# Shaping a Minibinder to an Archaeal NUDIX Hydrolase

An isoleucine flanked by two lysines sits in a surface loop of this archaeal NUDIX hydrolase, a greasy side chain at a site otherwise rich in charge. The binder is a 79-residue helical miniprotein. All structures and binding outcomes described here are computed, not measured.

Target sequence: MDLNKWKKIEEKPVYEGYQKIYIKKFEMPDGKIGEFEVRKSKDSIGILAITKDNKVIIAREFRVGVEKVLDELPTGIMDDKEEPIEAAKRELLEETGYTGEFEFVAKFPRSPYVTGYTYCFVAKNCVKIKEPENGEKEYIEVVLKPLEQFRKELKQPNNTMVLTGYLGLDHLGLL

Starting binder: GRRRRDDFMTALELFRIIADAILARLISKFRKKNGGEPSEEDRARLRREARDEAKEIIRNDPELNSYLGDDPNFFDRVQ

Predicted complex (target, then binder):
Amino acid sequence: MDLNKWKKIEEKPVYEGYQKIYIKKFEMPDGKIGEFEVRKSKDSIGILAITKDNKVIIAREFRVGVEKVLDELPTGIMDDKEEPIEAAKRELLEETGYTGEFEFVAKFPRSPYVTGYTYCFVAKNCVKIKEPENGEKEYIEVVLKPLEQFRKELKQPNNTMVLTGYLGLDHLGLL
Amino acid sequence: GRRRRDDFMTALELFRIIADAILARLISKFRKKNGGEPSEEDRARLRREARDEAKEIIRNDPELNSYLGDDPNFFDRVQ
């Protein structure tokens, strides 16, 4: 079986609100035609940010999807023409008021049915330099969680950006 | 361990990470306001603004200012 035997025929937008949904049409390897709903998004970043006194910076936020308060690692969408590291520095500063020493960890697809990639970073020795500047629909509580507590609690269902968390911990030799 | 001393950022490193974060934000604002990339002249101006803001932040925050240690004139000597 040749997994590269897919042929793209067309794609069309079917919803272009805040979320952008497209239908992609492909000829599948068996010659049949398939239509697939795909969410179009830009690349994103995620950051395991650790303060100089060894606490993980958490962006605690109510999320309308699951309708719960979740503990999130800082994350955001890259702007047009923005380099991933520029976006990471900007998002951490905007969401939390912190900055630090950034190291690239990994790049991976966001999801099989979403366009775009996530760039994963660690930010070390973070210090707070400003008050956060939240967007119009963002209500973020910045929480500093001791690193050992973060490691123990990361599998709990109130956490997001779990992959970024584990990749960042692995990068630091802390798994 | 003795992580504080071995892991401490120098005053120069602190200044640079702060200025870099501010610059990233200023460039993002420029793109949104102007709909395009900053010119080389714009970038030079934005870098100067970021550095000035970083100096002010460090001067006005006692914890950050403590990184200057024995060099109270540090900011007179950096660009």
């Amino acid at each position: 079986m040749d997994l590269n035997k897919w042929k793209k025929i067309e794609e069309k937008p079917v919803y272009e609100g805040y979320q952008k949904i497209y239908i992609k049409k492909f000829e599948m390897p068996d010659g049949k035609i398939g239509e697939f709903e795909v969410r179009k998004s830009k690349d994103s970043i995620g950051i395991l940010a650790i303060t100089k006194d060894n606490k993980v910076i958490i962006a605690r936020e109510f999320r309308v999807g699951v309708e719960k308060v979740l503990d999130e690692l800082p994350t955001g969408i890259m702007d047009d023409k923005e380099e991933p590291i520029e976006a990471a520095k900007r998002e951490l500063l905007e969401e939390t008021g912190y900055t630090g020493e950034f190291e690239f960890v990994a790049k991976f697809p966001r999801s099989p049915y979403v366009t775009g990639y996530t760039y994963c970073f660690v930010a070390k020795n973070c210090v707070k330099i400003k008050e956060p500047e939240n967007g119009e629909k963002e209500y973020i509580e910045v929480v500093l969680k001791p690193l050992e507590q973060f490691r123990k609690e990361l599998k709990q269902p109130n956490n997001t950006m779990v992959l970024t968390g584990y990749l960042g911990l692995d990068h630091l030799g802390l798994l | 361990g003795r992580r504080r001393r071995d892991d401490f950022m120098t005053a120069l490193e602190l200044f640079r990470i702060i200025a870099d974060a501010i610059l990233a934000r200023l460039i993002s604002k420029f793109r949104k306001k102007n709909g395009g990339e900053p010119s080389e002249e714009d970038r030079a101006r934005l870098r100067r603004e970021a550095r000035d803001e970083a100096k002010e932040i460090i001067r006005n925050d006692p914890e950050l200012n403590s990184y200057l240690g024995d060099d109270p004139n540090f900011f007179d000597r950096v660009q």

The binder's first helix lies across the target's Thr99 and a target helix bearing Glu86, Lys89, Arg90 and Leu93. Its second and third helices meet the loop containing Val127, Ile129 and Lys130. Each design makes several replacements in the template, the best binder so far, so their effects are hard to separate.

## Design 1

Judged against the template, the variant with L14Y, A21R, E37R and E53K has a far looser predicted hold. No reliable pose emerges. The binder's Ala21 rests on the target's Thr99, where arginine may not fit, and reversing the charge of Glu53 sets a lysine against its former partner, the target's Lys130.

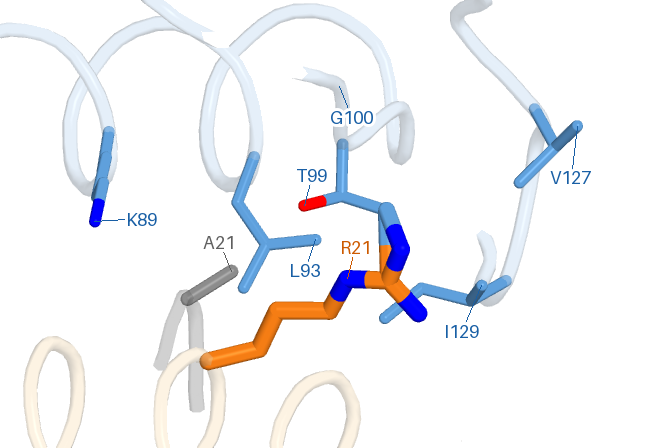
A21R near the target's Leu93, Thr99 and Ile129, with the old side chain gray, the new one orange and target residues blue. Only one of the repeated predictions is pictured each time, with dashes for its possible hydrogen bonds; the text counts only contacts that most of the models share.

## Design 2

The short version for R25H, E53D, I57V and L64V: likely much worse binding. His25 hydrogen-bonds to the target's Glu94, giving up arginine's contacts with Leu93 and Glu133. Asp53 loses the salt bridge to the target's Lys130, and Val64 leaves Val127, although Val57 still meets Ile129. The shorter side chains apparently lack reach.

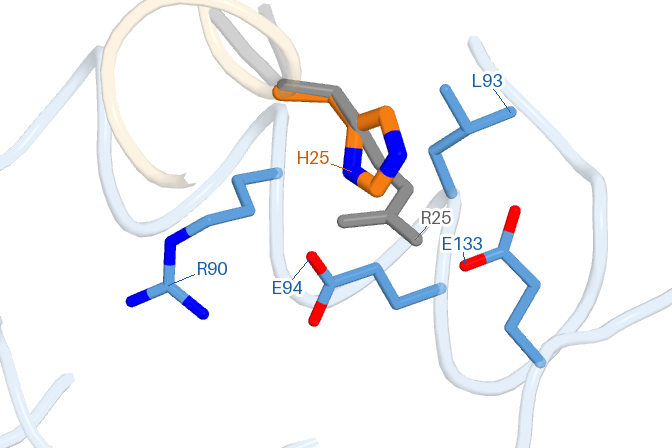
R25H beside the target's Leu93, Glu94 and Glu133.

## Design 3

As far as predicted binding goes, combining M9L, I22T and L64A is strongly detrimental. The binder finds no dependable placement. In the template, Met9 and Ile22 only graze the target, whereas Leu64 in the third helix packs against the target's Val127. Alanine's single methyl group plausibly leaves a gap there.

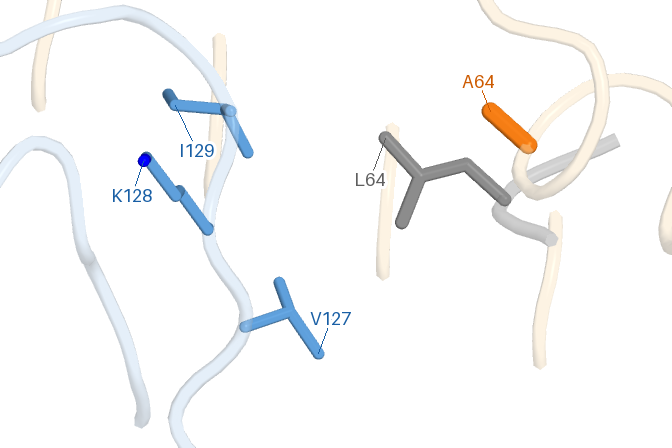
L64A beside the target's Val127, Lys128 and Ile129.

## Design 4

Applied to this binder, M9R, A21L and R25H are predicted to be very damaging. With the pose unresolved, only the old contacts offer clues. Leucine may crowd the target's Thr99, and histidine, shorter than arginine and usually neutral, is a poor substitute in the salt bridge to the target's Glu133.

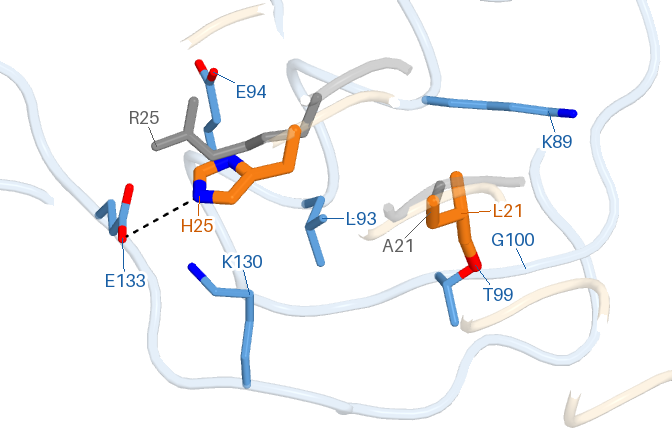
R25H and A21L near the target's Leu93, Thr99 and Glu133.

## Design 5

Binding after D7P, E63D and L64I: sharply reduced, according to the prediction. Pro7, like the aspartate before it, makes no lasting contact. Asp63 loses the salt bridge to the target's Lys52, and Ile64 merely brushes Lys128 and Ile129 instead of packing on Val127. Isoleucine matches leucine in size but branches nearer the backbone, which may matter here.

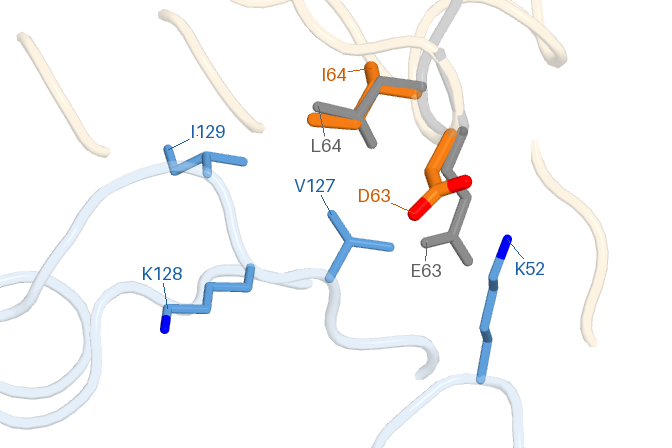
L64I and E63D with the target's Lys52, Val127 and Ile129.

## Design 6

With D7I, I18F, A24W and L64W, modelled engagement of the target wanes drastically. No credible complex forms. The binder's Ile18, Ala24 and Leu64 pack against the target's Ile129, Glu86 and Val127, respectively, and aromatic rings at all these places could hold the surfaces apart.

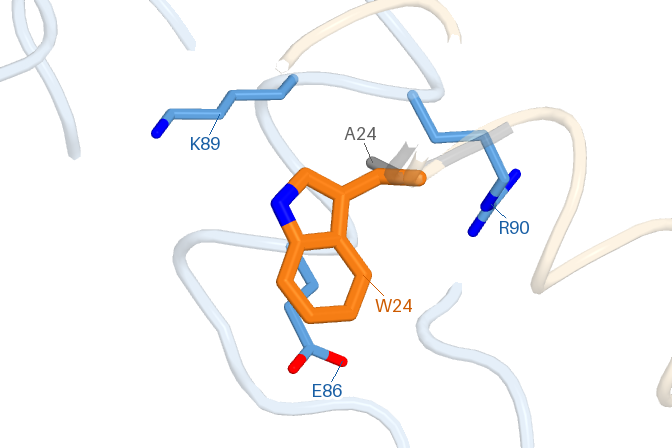
A24W near the target's Glu86, Lys89 and Arg90.

## Design 7

Compared with the template, the variant carrying L14Y, D20L, R31Y and L64W is expected to grip far more weakly. Its placement is uncertain. In the first helix, Asp20 pairs with the target's Lys89, while Arg31 pairs with Glu86 and hydrogen-bonds to the Lys81 backbone. Uncharged leucine and tyrosine cannot preserve those salt bridges.

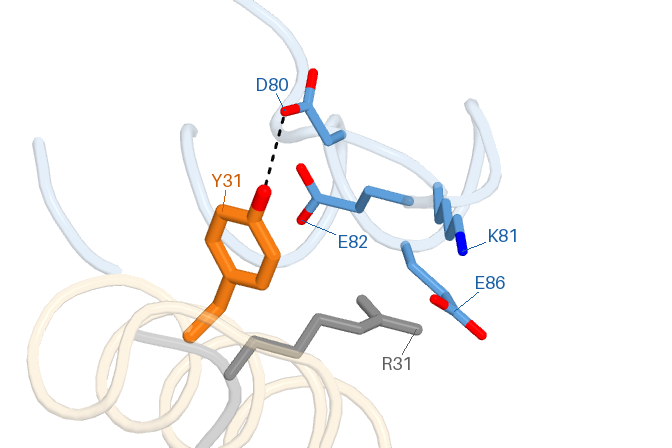
R31Y near the target's Lys81, Glu82 and Glu86.

## Design 8

For L14I, A21I and R31K, the forecast is much worse binding. Again there is no trustworthy pose. Isoleucine adds branched bulk against the target's Thr99. Lysine retains the charge of Arg31 but lacks its broad guanidinium group, and so may not serve the target's Glu86 and Lys81 together.

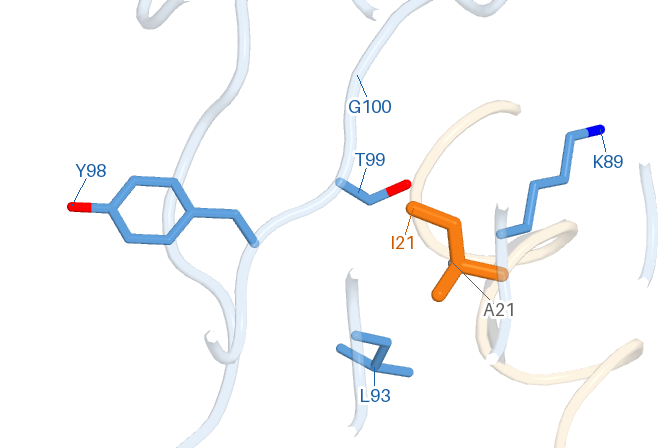
A21I, overlaid on the template's pose, near the target's Leu93, Tyr98 and Thr99.

## Design 9

Where binding is concerned, F8D, M9L and E37N are together predicted to be beneficial. In the loop before the first helix, Leu9 packs on the target's Glu101 and Asn125, which methionine only skims. Asp8 makes no stable contact, and Asn37 keeps its predecessor's contact with the target's Lys81. The binder's Lys32 also escapes the like charge of the target's Arg90.

Better packing at position 9 is a reasonable explanation, although M9L does not rescue Design 3. All three replacements enter the template.

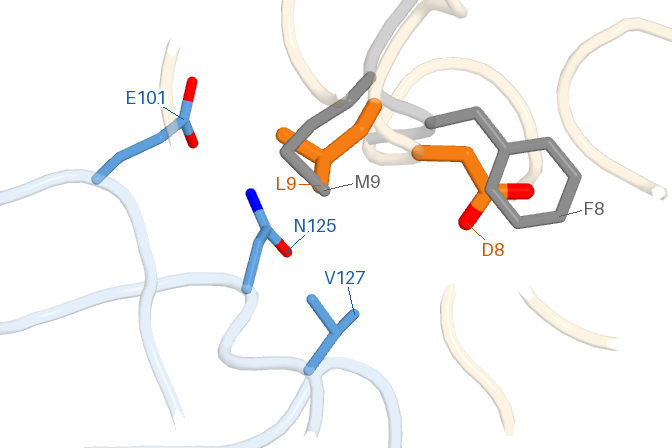
M9L and F8D near the target's Glu101, Asn125 and Val127.

## Design 10

Applied to the new template, D7N, R31L, D61Y and L64I are predicted to harm binding severely. The model cannot settle on a pose. Asp7 and Asp61 are marginal contacts, so likelier causes are the loss of Arg31's polar bonds to the target's Lys81 and Glu86 and the reshaping of Leu64 against Val127.

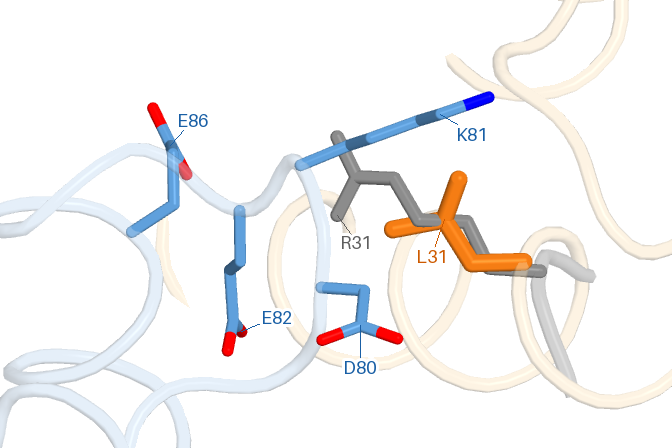
R31L near the target's Asp80, Lys81 and Glu86.

## Design 11

Predicted binding after R3E, E13I, L64R and Y67H: greatly reduced. Arg64 trades packing on the target's Val127 for a hydrogen bond to the Lys128 backbone. His67 loses tyrosine's contact with the target's Lys52, and Leu9 comes away from Glu101 and Asn125. Neither Glu3 nor Ile13 engages the target, so relieving the repulsion between the binder's Glu13 and the target's Glu101 seems insufficient compensation.

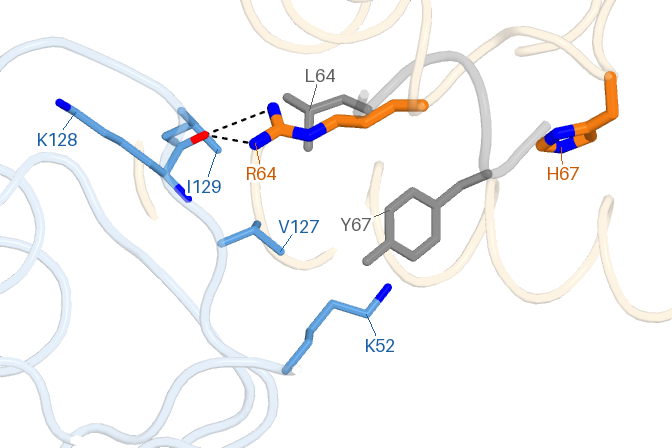
L64R and Y67H with the target's Lys52, Val127 and Lys128.

## Design 12

Computed engagement by the variant with L9M, L14H, S28G and L64M falls steeply. Met9 only skims the target's Glu101 and Asn125, His14 makes no steady contact, and Met64 shifts from Val127 to Ile129. Gly28 loses serine's hydrogen bond to the target's Asp79 and may loosen the first helix. The binder's Lys32 also parts from Asp79, and new salt bridges elsewhere apparently do not offset the losses.

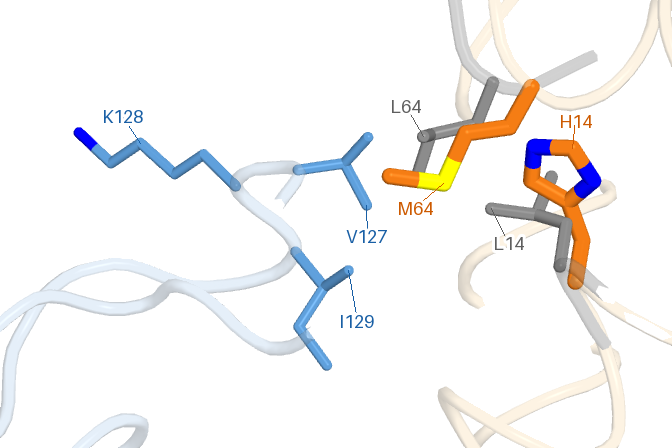
L64M and L14H near the target's Val127, Lys128 and Ile129.

## Design 13

Set against the template, the variant with R3K, E13Y, L14M and I18F has a much weaker modelled hold. Yet Tyr13 hydrogen-bonds to the target's Glu101, and Phe18 spreads from Ile129 onto Thr99 and Val127. Lys3 and Met14 stay clear. The rings may displace their neighbors, since the binder's Leu9 and Ile17 both lose packing.

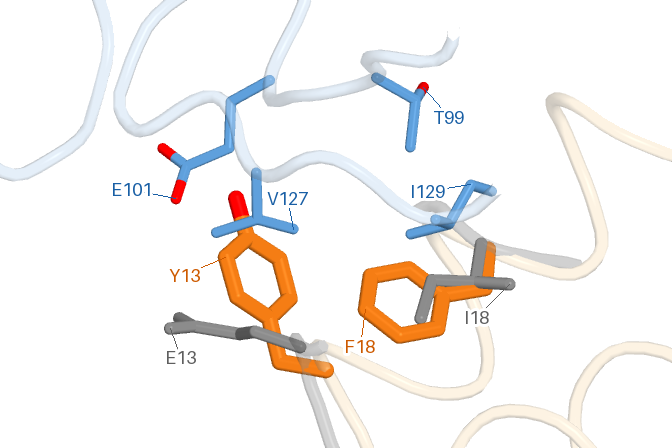
I18F and E13Y with the target's Thr99, Glu101, Val127 and Ile129.

## Design 14

The outlook for A21K, E53D and E63Q: probably far worse binding. No convincing pose is found. Lysine puts a long, charged side chain against the target's Thr99, and aspartate at position 53 may again fall short of Lys130. Glu63 has little contact in this template, making it a weaker suspect.

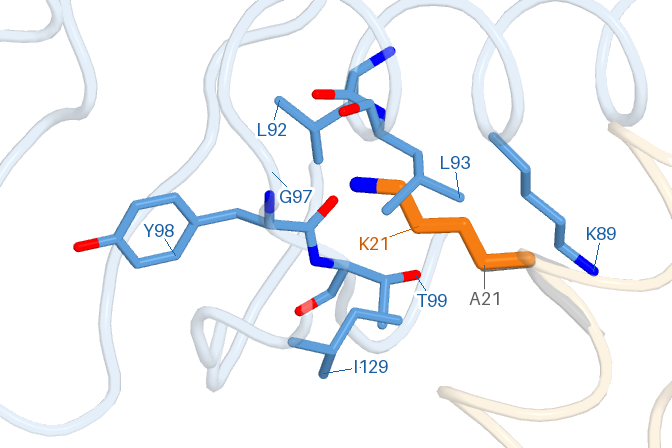
A21K, overlaid on the template's pose, near the target's Lys89, Leu93 and Thr99.

## Design 15

In terms of predicted binding, L9D, I18H, I27H and N37D are highly detrimental as a group. The binder's position is left undetermined. Asp9 would bring negative charge to the target's Glu101, and His18 a polar ring to Ile129, both where hydrocarbon packs in the template.

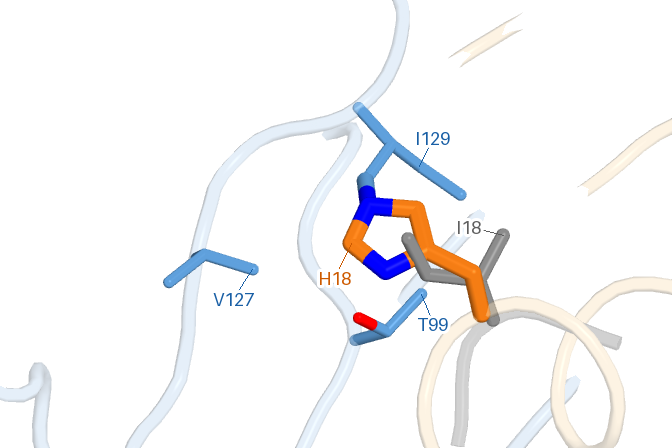
I18H near the target's Thr99, Val127 and Ile129.

## Design 16

Introduced together, E13K, E53M, L64F and Y67W are predicted to impair binding heavily. Locally, much looks attractive: Lys13 pairs with the target's Glu101, Phe64 covers Val127 and Ile129, and Trp67 still meets Lys52. However, Met53 abandons the target's Lys130, Leu9 leaves Glu101, and Ile17 leaves Thr99. These losses may outweigh the gains.

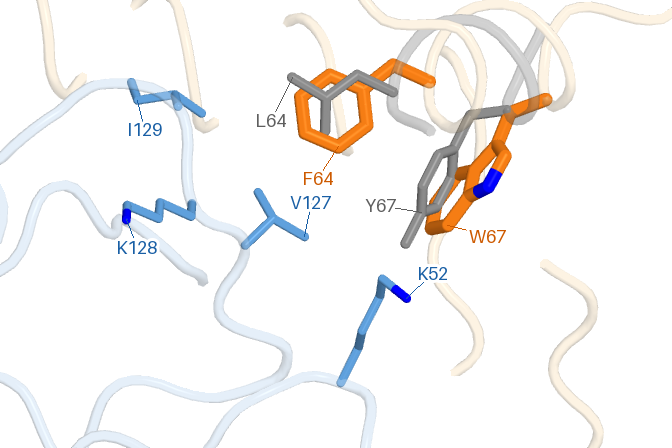
L64F and Y67W with the target's Lys52, Val127 and Ile129.

## Design 17

Binding after D7G, I17A, R25Q and I27M: improved, tentatively, in the prediction. Arg25 pairs with the target's Glu133 but also lies near the positive Lys130. Neutral glutamine, which both donates and accepts hydrogen bonds, engages both without that repulsion. Gly7 makes a backbone hydrogen bond to the target's Asn125.

Ala17 gives up most of its packing on the target's Thr99 and Gly100, while Met27 remains peripheral. The binder's Ala24 gains the target's Arg90, and Tyr67 hydrogen-bonds to Lys52. No replacement can be credited alone, and all four join the template.

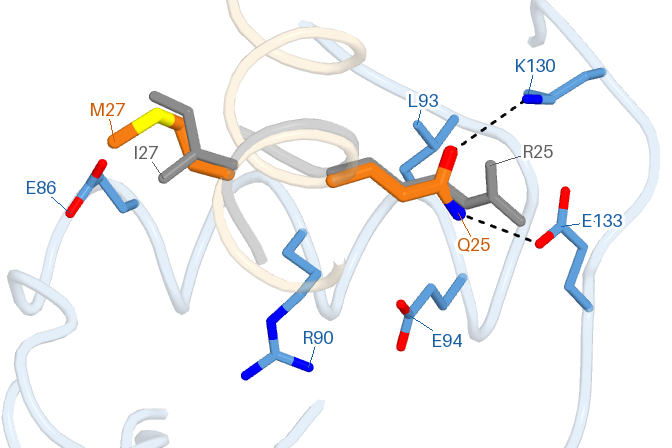
R25Q and I27M near the target's Glu86, Lys130 and Glu133.

## Design 18

With I18V, S28Y and K29R, predicted engagement persists essentially unchanged. Val18 still packs on the target's Ile129. Tyr28 exchanges a hydrogen bond to Asp79 for packing on Asp79 and Arg90, and the previously idle position 29 gains a salt bridge to Glu133. Gains and losses may cancel, and the template stays as it is.

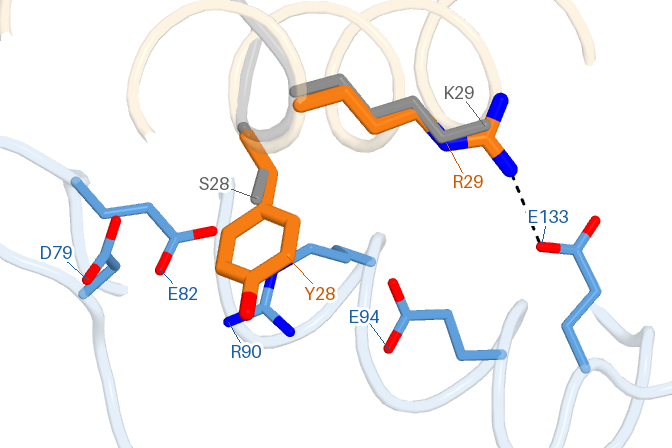
S28Y and K29R near the target's Asp79, Arg90 and Glu133.

## What the target asks of a binder

Design 17 is the best overall, with a confidently modelled interface and better predicted binding than the start. It carries D7G, F8D, M9L, I17A, R25Q, I27M and E37N.

Final binder: GRRRRDGDLTALELFRAIADAILAQLMSKFRKKNGGNPSEEDRARLRREARDEAKEIIRNDPELNSYLGDDPNFFDRVQ

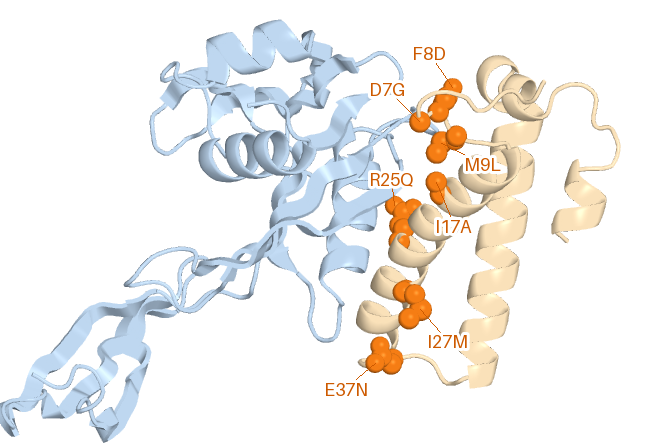
The final complex, with the target pale blue, the binder pale orange and the side chains that differ from the start as orange spheres.

Although no replacement is tested alone, the predictions favor compact nonpolar contacts: binder Leu9 against the target's Glu101 and Asn125, isoleucine or valine at 18 against Ile129, Ala21 against Thr99, and Leu64 against Val127 and Ile129. Every design altering position 21 or 64 fares far worse.

Around these, they favor polar side chains with the proper reach: binder Asp20 for the target's Lys89, Arg31 for Glu86, Lys32 for Asp79, Glu53 for Lys130, Glu63 and Tyr67 for Lys52, and neutral Gln25 between Lys130 and Glu133. Positions 17, 28 and 29 appear to allow some variation.

They discourage enlarging Ala21, placing rings at 18 or 64, shortening Glu53 and replacing Arg31. Above all, a new contact seems to be worth little when it costs the packing and charge pairs already in place.